The target is a DUF7253 domain-containing protein.

Target sequence: MAKFWGKFGFVETAETVPGVWTDVETERDYTGDLLRNSARWEAEDKTNGDIVVNNHISVVMDDWISDPEHLSALRWVKFGNAHTKWAVTSVTMDWPRVTINLGGEYKR

Starting minibinder sequence: SLEQRIADLKEEIQKLRNDLEEVEAEARAAGDDEDLLSPAQTIRDQISNLESFLAEFEAELAS

Predicted complex (target, then binder):
Amino acid sequence: MAKFWGKFGFVETAETVPGVWTDVETERDYTGDLLRNSARWEAEDKTNGDIVVNNHISVVMDDWISDPEHLSALRWVKFGNAHTKWAVTSVTMDWPRVTINLGGEYKR
Amino acid sequence: SLEQRIADLKEEIQKLRNDLEEVEAEARAAGDDEDLLSPAQTIRDQISNLESFLAEFEAELAS
Repeated sequence: MAKFWGKFGFVETAETVPGVWTDVETERDYTGDLLRNSARWEAEDKTNGDIVVNNHISVVMDDWISDPEHLSALRWVKFGNAHTKWAVTSVTMDWPRVTINLGGEYKR
Repeated sequence: SLEQRIADLKEEIQKLRNDLEEVEAEARAAGDDEDLLSPAQTIRDQISNLESFLAEFEAELAS
């Protein structure tokens, strides 16, 4: 069983100055379990320049992601100290854990 | 049920404490490698958050 450690990226719209609303990024560290799909290991997008990661990550809830607004703002995952952002495709609540499904590289 | 949520929290906290011991032992063996210290701090924070949830549920059960 592989362990996950990395960062979750959240994007929320906030009023940064009076009358101006911008997207604010927040990153927080999480650990958990990496649930590999070993049946999906080749031929996803070999020539299109898109790389797809079909991983499921299970982390315990904390005070931040127990708030549905924060959880709905979750956009990417980084593994360890890597800089690559992997897009979050879905989130499932299995209290006291959250399962996060990843897809391709986050482009926004 | 409230009792089941409390039991689930206690189980998760124990798993996290076991993980923390392993990570801290690895960090000490590696001379307190910063790549291993960050996961340990993250686990400590997760335990603290679950203990807060546990305290809230136990207080609710007693009321």

Every structure here is a prediction, and each rise, fall or lack of change in binding is computed rather than measured.

## Trial 1: D8N

Replacing the binder's Asp8 with asparagine sends computed binding down. In the starting design, our first reference, this helix 1 residue only grazes the target's Trp95 and Pro96. Asparagine keeps the size and drops the charge, yet the variant cannot be placed reliably on the target. So faint a contact does not explain the loss.

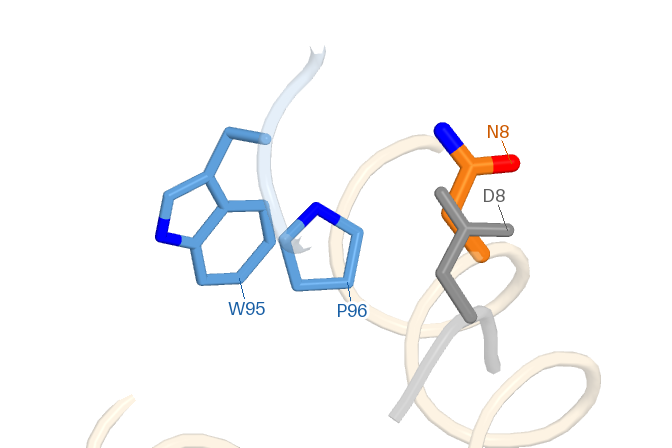
D8N beside the target's Trp95 and Pro96, with the old side chain in gray, the new one in orange and target residues in blue. In every panel, a dashed line is a polar contact in that particular model; the description keeps to bonds found in a majority of the models.

## Trial 2: F53Y

With tyrosine in place of the binder's Phe53, computed binding goes down. The original ring projects from helix 2 against the target's loop residues Met61 and Asp62. Tyrosine adds only a hydroxyl, but the predicted arrangement becomes uncertain. The site may lack room or a hydrogen-bonding partner for that polar tip.

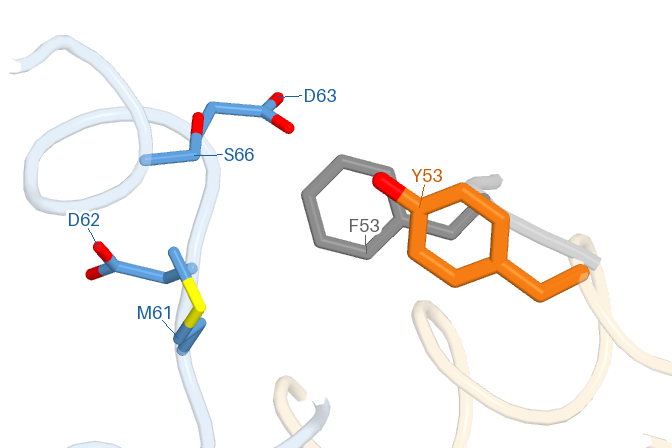
F53Y with the target's Met61, Asp62, Asp63 and Ser66.

## Trial 3: L50F

Computed binding goes down when the binder's Leu50 becomes phenylalanine. Leucine, on helix 2, makes a nonpolar contact with Val60 on a target strand. Phenylalanine is also hydrophobic but gives no dependable model of the complex, which suggests that a broad, rigid ring fits this space less well.

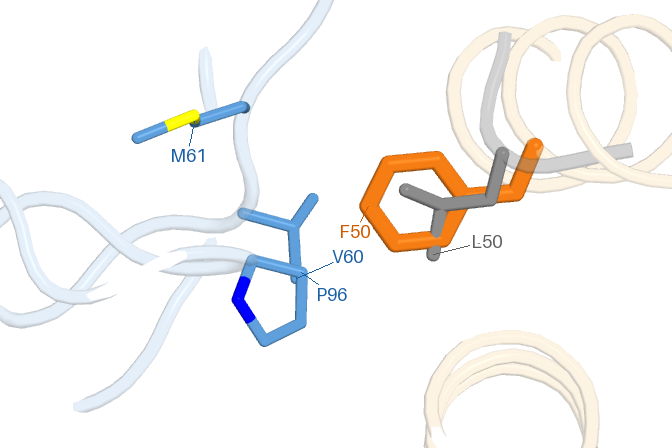
L50F near the target's Val60, Met61 and Pro96.

## Trial 4: D19P

Proline replaces the binder's Asp19, and computed binding goes down sharply. The aspartate forms a salt bridge from helix 1 to the target's Lys3, while the variant has no clear position on the target. Proline removes the charge and cannot donate the backbone hydrogen bond a helix needs, so either effect could be responsible.

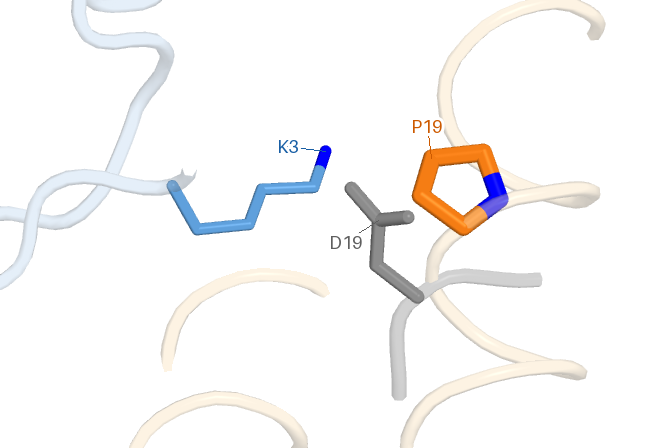
D19P and the target's Lys3.

## Trial 5: L50W

Tryptophan at the binder's position 50 takes computed binding down a long way. Leucine's contact with the target's Val60 again gives way to an unreliable prediction. Since tryptophan is larger than phenylalanine and fares worse, crowding is a reasonable explanation for both results.

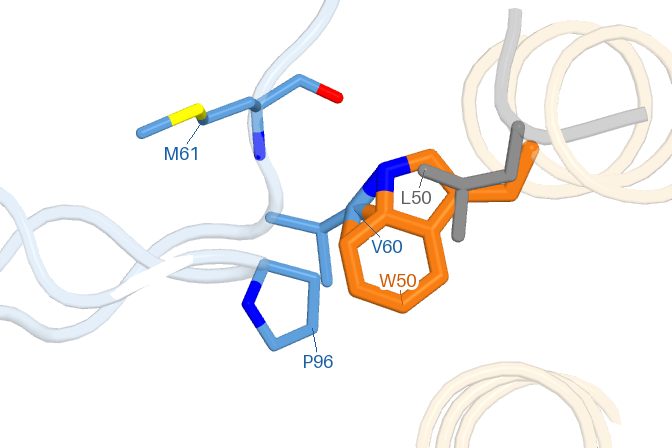
L50W near the target's Val60, Met61 and Pro96.

## Trial 6: P39Q

When the binder's Pro39 becomes glutamine, computed binding goes up. Both residues lie against the target's Trp5, early in helix 2. The binder's Asp35 now joins them there, although its Gln46 loses a hydrogen bond to the side chain of the target's Thr31. Swapping proline for a neutral, helix-friendly residue may let this stretch settle more comfortably against the tryptophan. P39Q becomes the reference.

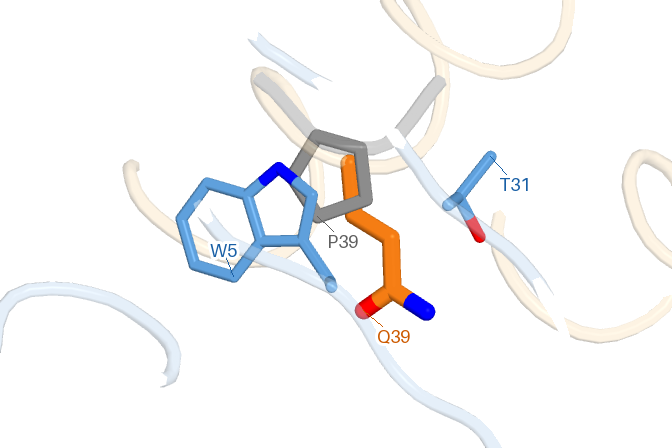
P39Q with the target's Trp5 and Thr31.

## Trial 7: N49D

Changing the binder's Asn49 to aspartate leaves computed binding about level. Asparagine, on helix 2, touches the target's Asp62. Aspartate keeps that contact and hydrogen-bonds to the backbone of the target's Asp63, but also brings a negative charge close to Asp62. Elsewhere, the binder's Glu12 reaches the target's Val60 and its Gln46 regains the bond to Thr31. Repulsion may cancel these gains, and the reference keeps Asn49.

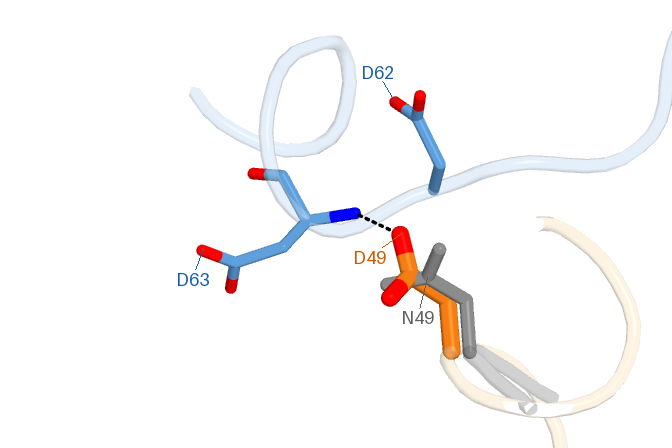
N49D beside the target's Asp62 and Asp63.

## Trial 8: Q46K

Computed binding goes down steeply with lysine in place of the binder's Gln46. From the middle of helix 2, glutamine hydrogen-bonds to the backbone of the target's Thr31 and touches both Thr31 and Val60. Lysine yields no trustworthy complex. An amide can both donate and accept hydrogen bonds, whereas lysine's longer, charged side chain only donates, and probably cannot reproduce the fit.

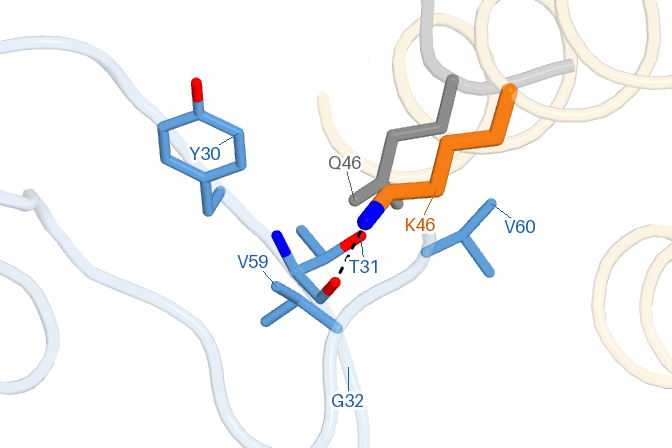
Q46K among the target's Tyr30, Thr31, Gly32, Val59 and Val60.

## Trial 9: L16K

Lysine replaces the binder's Leu16, and computed binding goes up. Leucine, on helix 1, simply rests against the target's Val60. Lysine preserves that contact and adds hydrogen bonds to both the backbone and side chain of the target's Thr31. It probably suits this spot because its hydrocarbon stem can cover the valine while its amino tip reaches polar partners.

Around it, the binder's Glu12 meets Val60 and its Gln46 recovers the bond to Thr31's side chain. Less favorably, the binder's Thr42 loses a hydrogen bond to the target's Trp5, and its Lys15 comes near the like-charged Arg97 of the target. L16K joins P39Q in the reference.

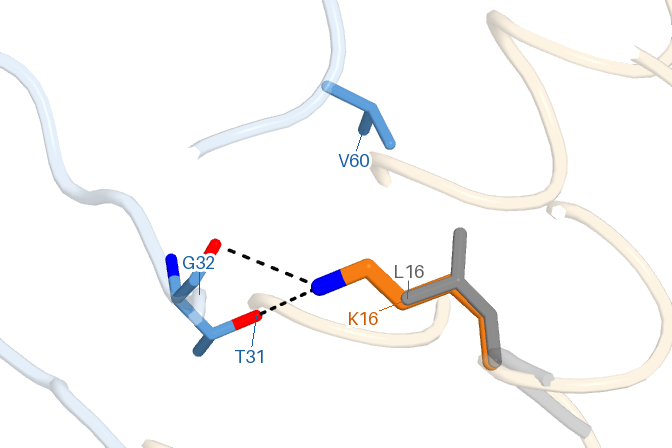
L16K with the target's Thr31, Gly32 and Val60.

## Trial 10: T42P

Putting proline at the binder's Thr42 drives computed binding far down. Threonine sits against a target strand, touching Asp29, Tyr30 and Thr31, and the variant cannot be positioned with confidence. Proline well inside helix 2 is likely to distort the very segment that faces this strand.

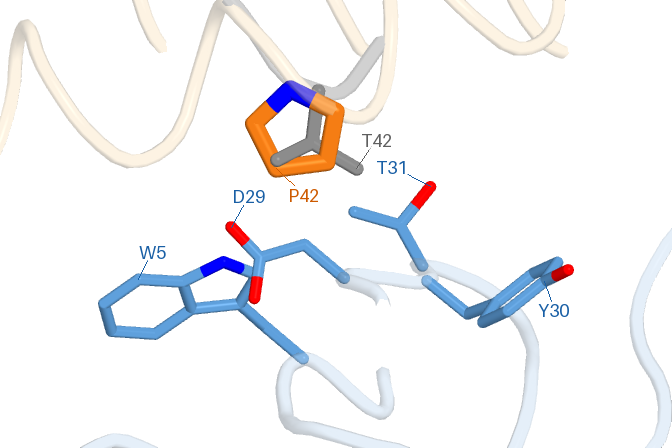
T42P laid onto the earlier design's pose, with the target's Trp5, Asp29, Tyr30 and Thr31.

## Trial 11: F53L

The binder's Phe53 becomes leucine, and computed binding goes down markedly. In the current reference, the ring spans the target's Met61, Asp62 and Trp95. With leucine, no convincing arrangement emerges. The smaller side chain probably cannot bridge these loops, and the tyrosine result suggests that the site is particular about the ring's tip as well.

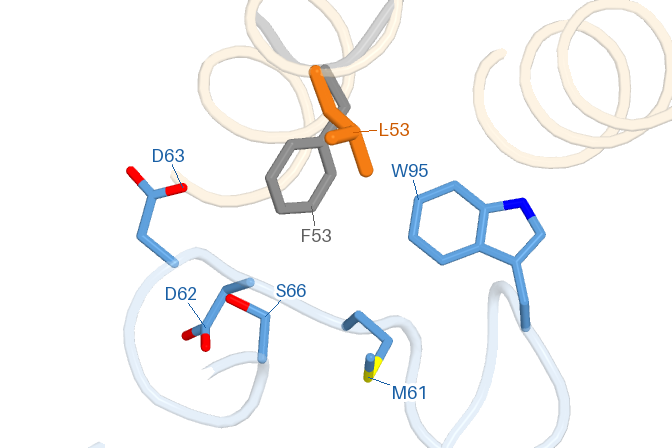
F53L laid onto the earlier design's pose, with the target's Met61, Asp62, Asp63, Ser66 and Trp95.

## Trial 12: D8S

With serine in place of the binder's Asp8, computed binding goes down by a wide margin. Aspartate now rests against the target's Pro96, while the serine variant's placement is uncertain. Both serine and asparagine remove a negative charge, so that charge may matter, perhaps for the stability of helix 1. The contacts alone do not settle it.

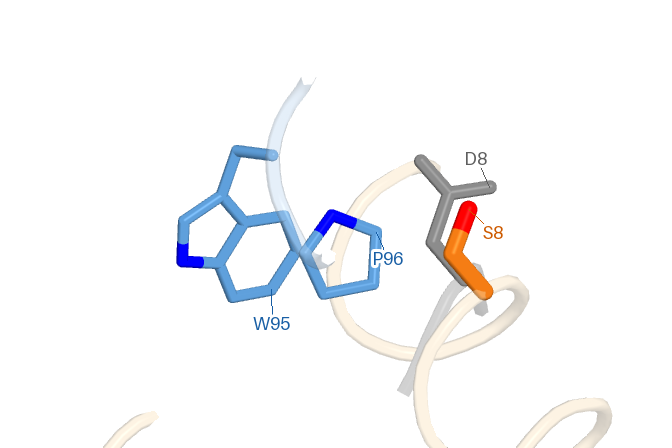
D8S beside the target's Trp95 and Pro96.

## Trial 13: D35A

Computed binding goes down heavily when alanine replaces the binder's Asp35. Near the start of helix 2, this aspartate touches the target's Trp5 and hydrogen-bonds to Asn81 in a target loop. Alanine has less reach and no polar group, and the modelled complex becomes unreliable. Asp35 seems to help secure this end of the binder.

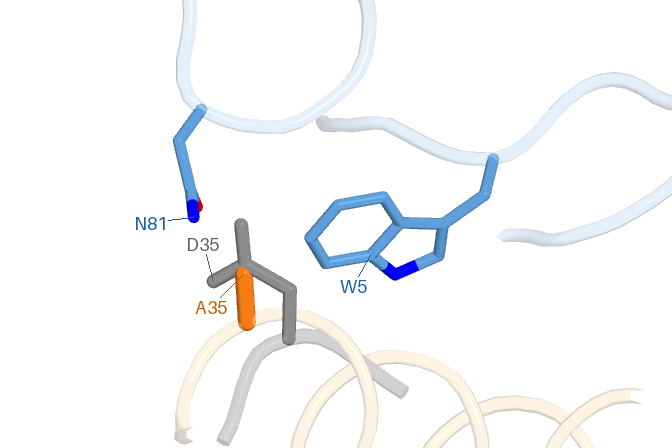
D35A with the target's Trp5 and Asn81.

## Trial 14: F57L

Leucine at the binder's Phe57 sends computed binding up. Both side chains meet the target's Trp95 from late in helix 2, so the differences lie elsewhere. The binder's Arg5 gains a backbone-mediated hydrogen bond with Trp95, and its Thr42 now touches and hydrogen-bonds to the target's Trp5. Meanwhile, the binder's Gln46 leaves the target's Val60, and its Asn49 loses contact with Asp62 and a bond to the backbone of Asp63.

The smaller residue may allow the helices to reseat against the target's tryptophans. F57L is carried into the reference alongside L16K/P39Q.

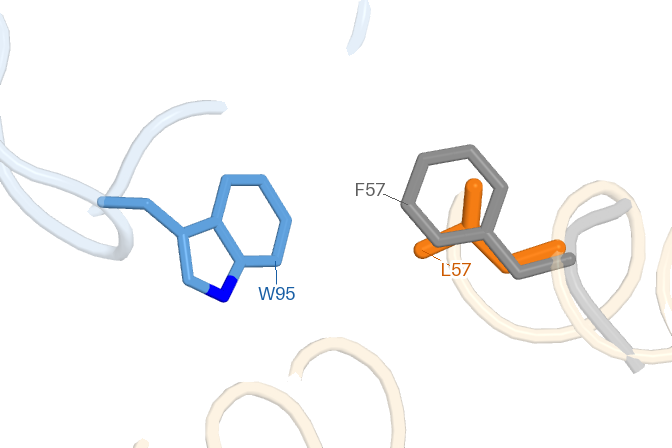
F57L and the target's Trp95, with the old binder laid onto the new pose.

## Trial 15: F53L

Leucine replaces the binder's Phe53, this time with Leu57 present, and computed binding goes down sharply. Phenylalanine reaches the target's Asp62, Asp63, Ser66 and Trp95, whereas leucine retains only Trp95. The binder also loses the contacts of Asp8 with Trp95, Lys16 with Val60 and Leu50 with Asp62. This supports the idea that the ring bridges the target's loops and helps seat both helices.

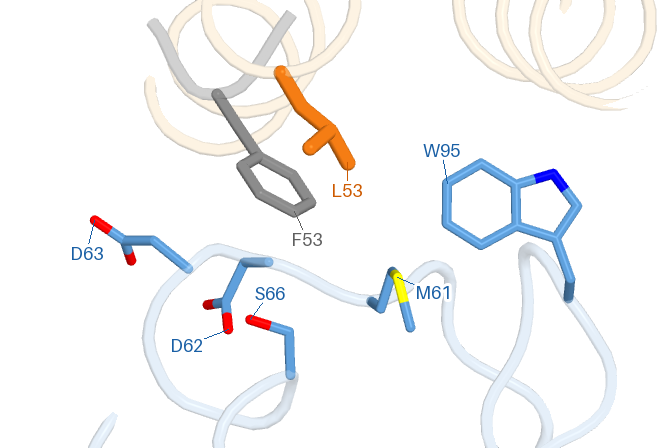
F53L among the target's Met61, Asp62, Asp63, Ser66 and Trp95.

## Trial 16: Q39E

When the binder's Gln39 becomes glutamate, computed binding goes down substantially. The side chain still lies against the target's Trp5, but the binder's Thr42 loses its contact and hydrogen bond there, and its Arg5 loses the bond with the target's Trp95. Because the two amino acids are so similar in shape, charge is the likely cause. A carboxylate may sit poorly beside the tryptophan ring, one turn from the binder's own Asp35.

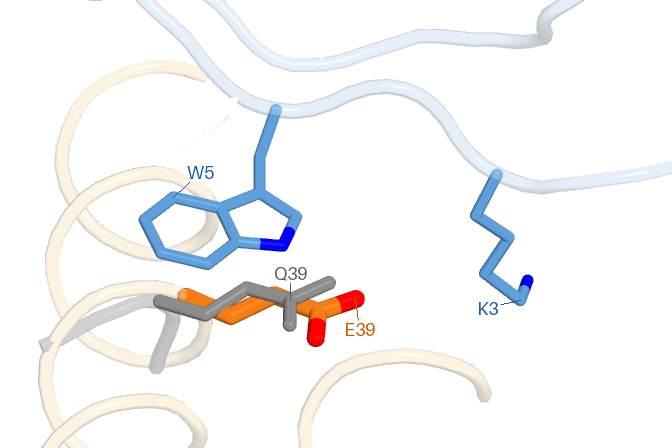
Q39E near the target's Lys3 and Trp5.

## The resulting design

The best design is L16K/P39Q/F57L, with computed binding far above that of the start and a confidently predicted interface.

Final sequence: SLEQRIADLKEEIQKKRNDLEEVEAEARAAGDDEDLLSQAQTIRDQISNLESFLAELEAELAS

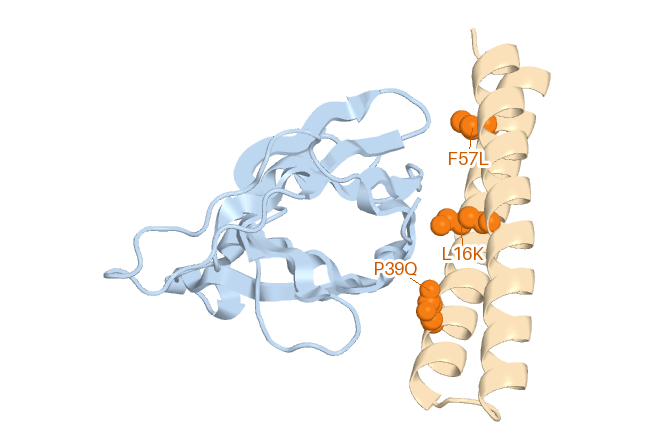
The whole final complex, with the target in pale blue, the binder in pale orange and side chains that differ from the start as orange spheres.

## What this target wants

The predictions favor a binder that covers the target's Trp5 and Trp95 and hydrogen-bonds to Thr31 between them. At Trp5, the binder uses Asp35, Ser38, Gln39 and Thr42. Position 35 prefers aspartate, which also reaches the target's Asn81, over alanine, and position 39 prefers neutral glutamine over proline or glutamate.

In the middle, the favored pairing is the binder's Lys16 and Gln46, both bonded to the target's Thr31, with Lys16 and a moderately sized Leu50 against the target's Val60. Around the target's Trp95, the binder brings Arg5, Asp8, Leu9, Phe53 and Leu57. Position 53 does best with phenylalanine, position 57 with the smaller leucine, and position 8 with aspartate, for less obvious reasons. The binder's Glu12 and Asp19 supply salt bridges to the target's Arg97 and Lys3.

The predictions argue against proline at binder positions 19 and 42, aromatic bulk at 50, lysine at 46, and tyrosine or leucine at 53. An added negative charge brings no net benefit at 49 and a large predicted penalty at 39.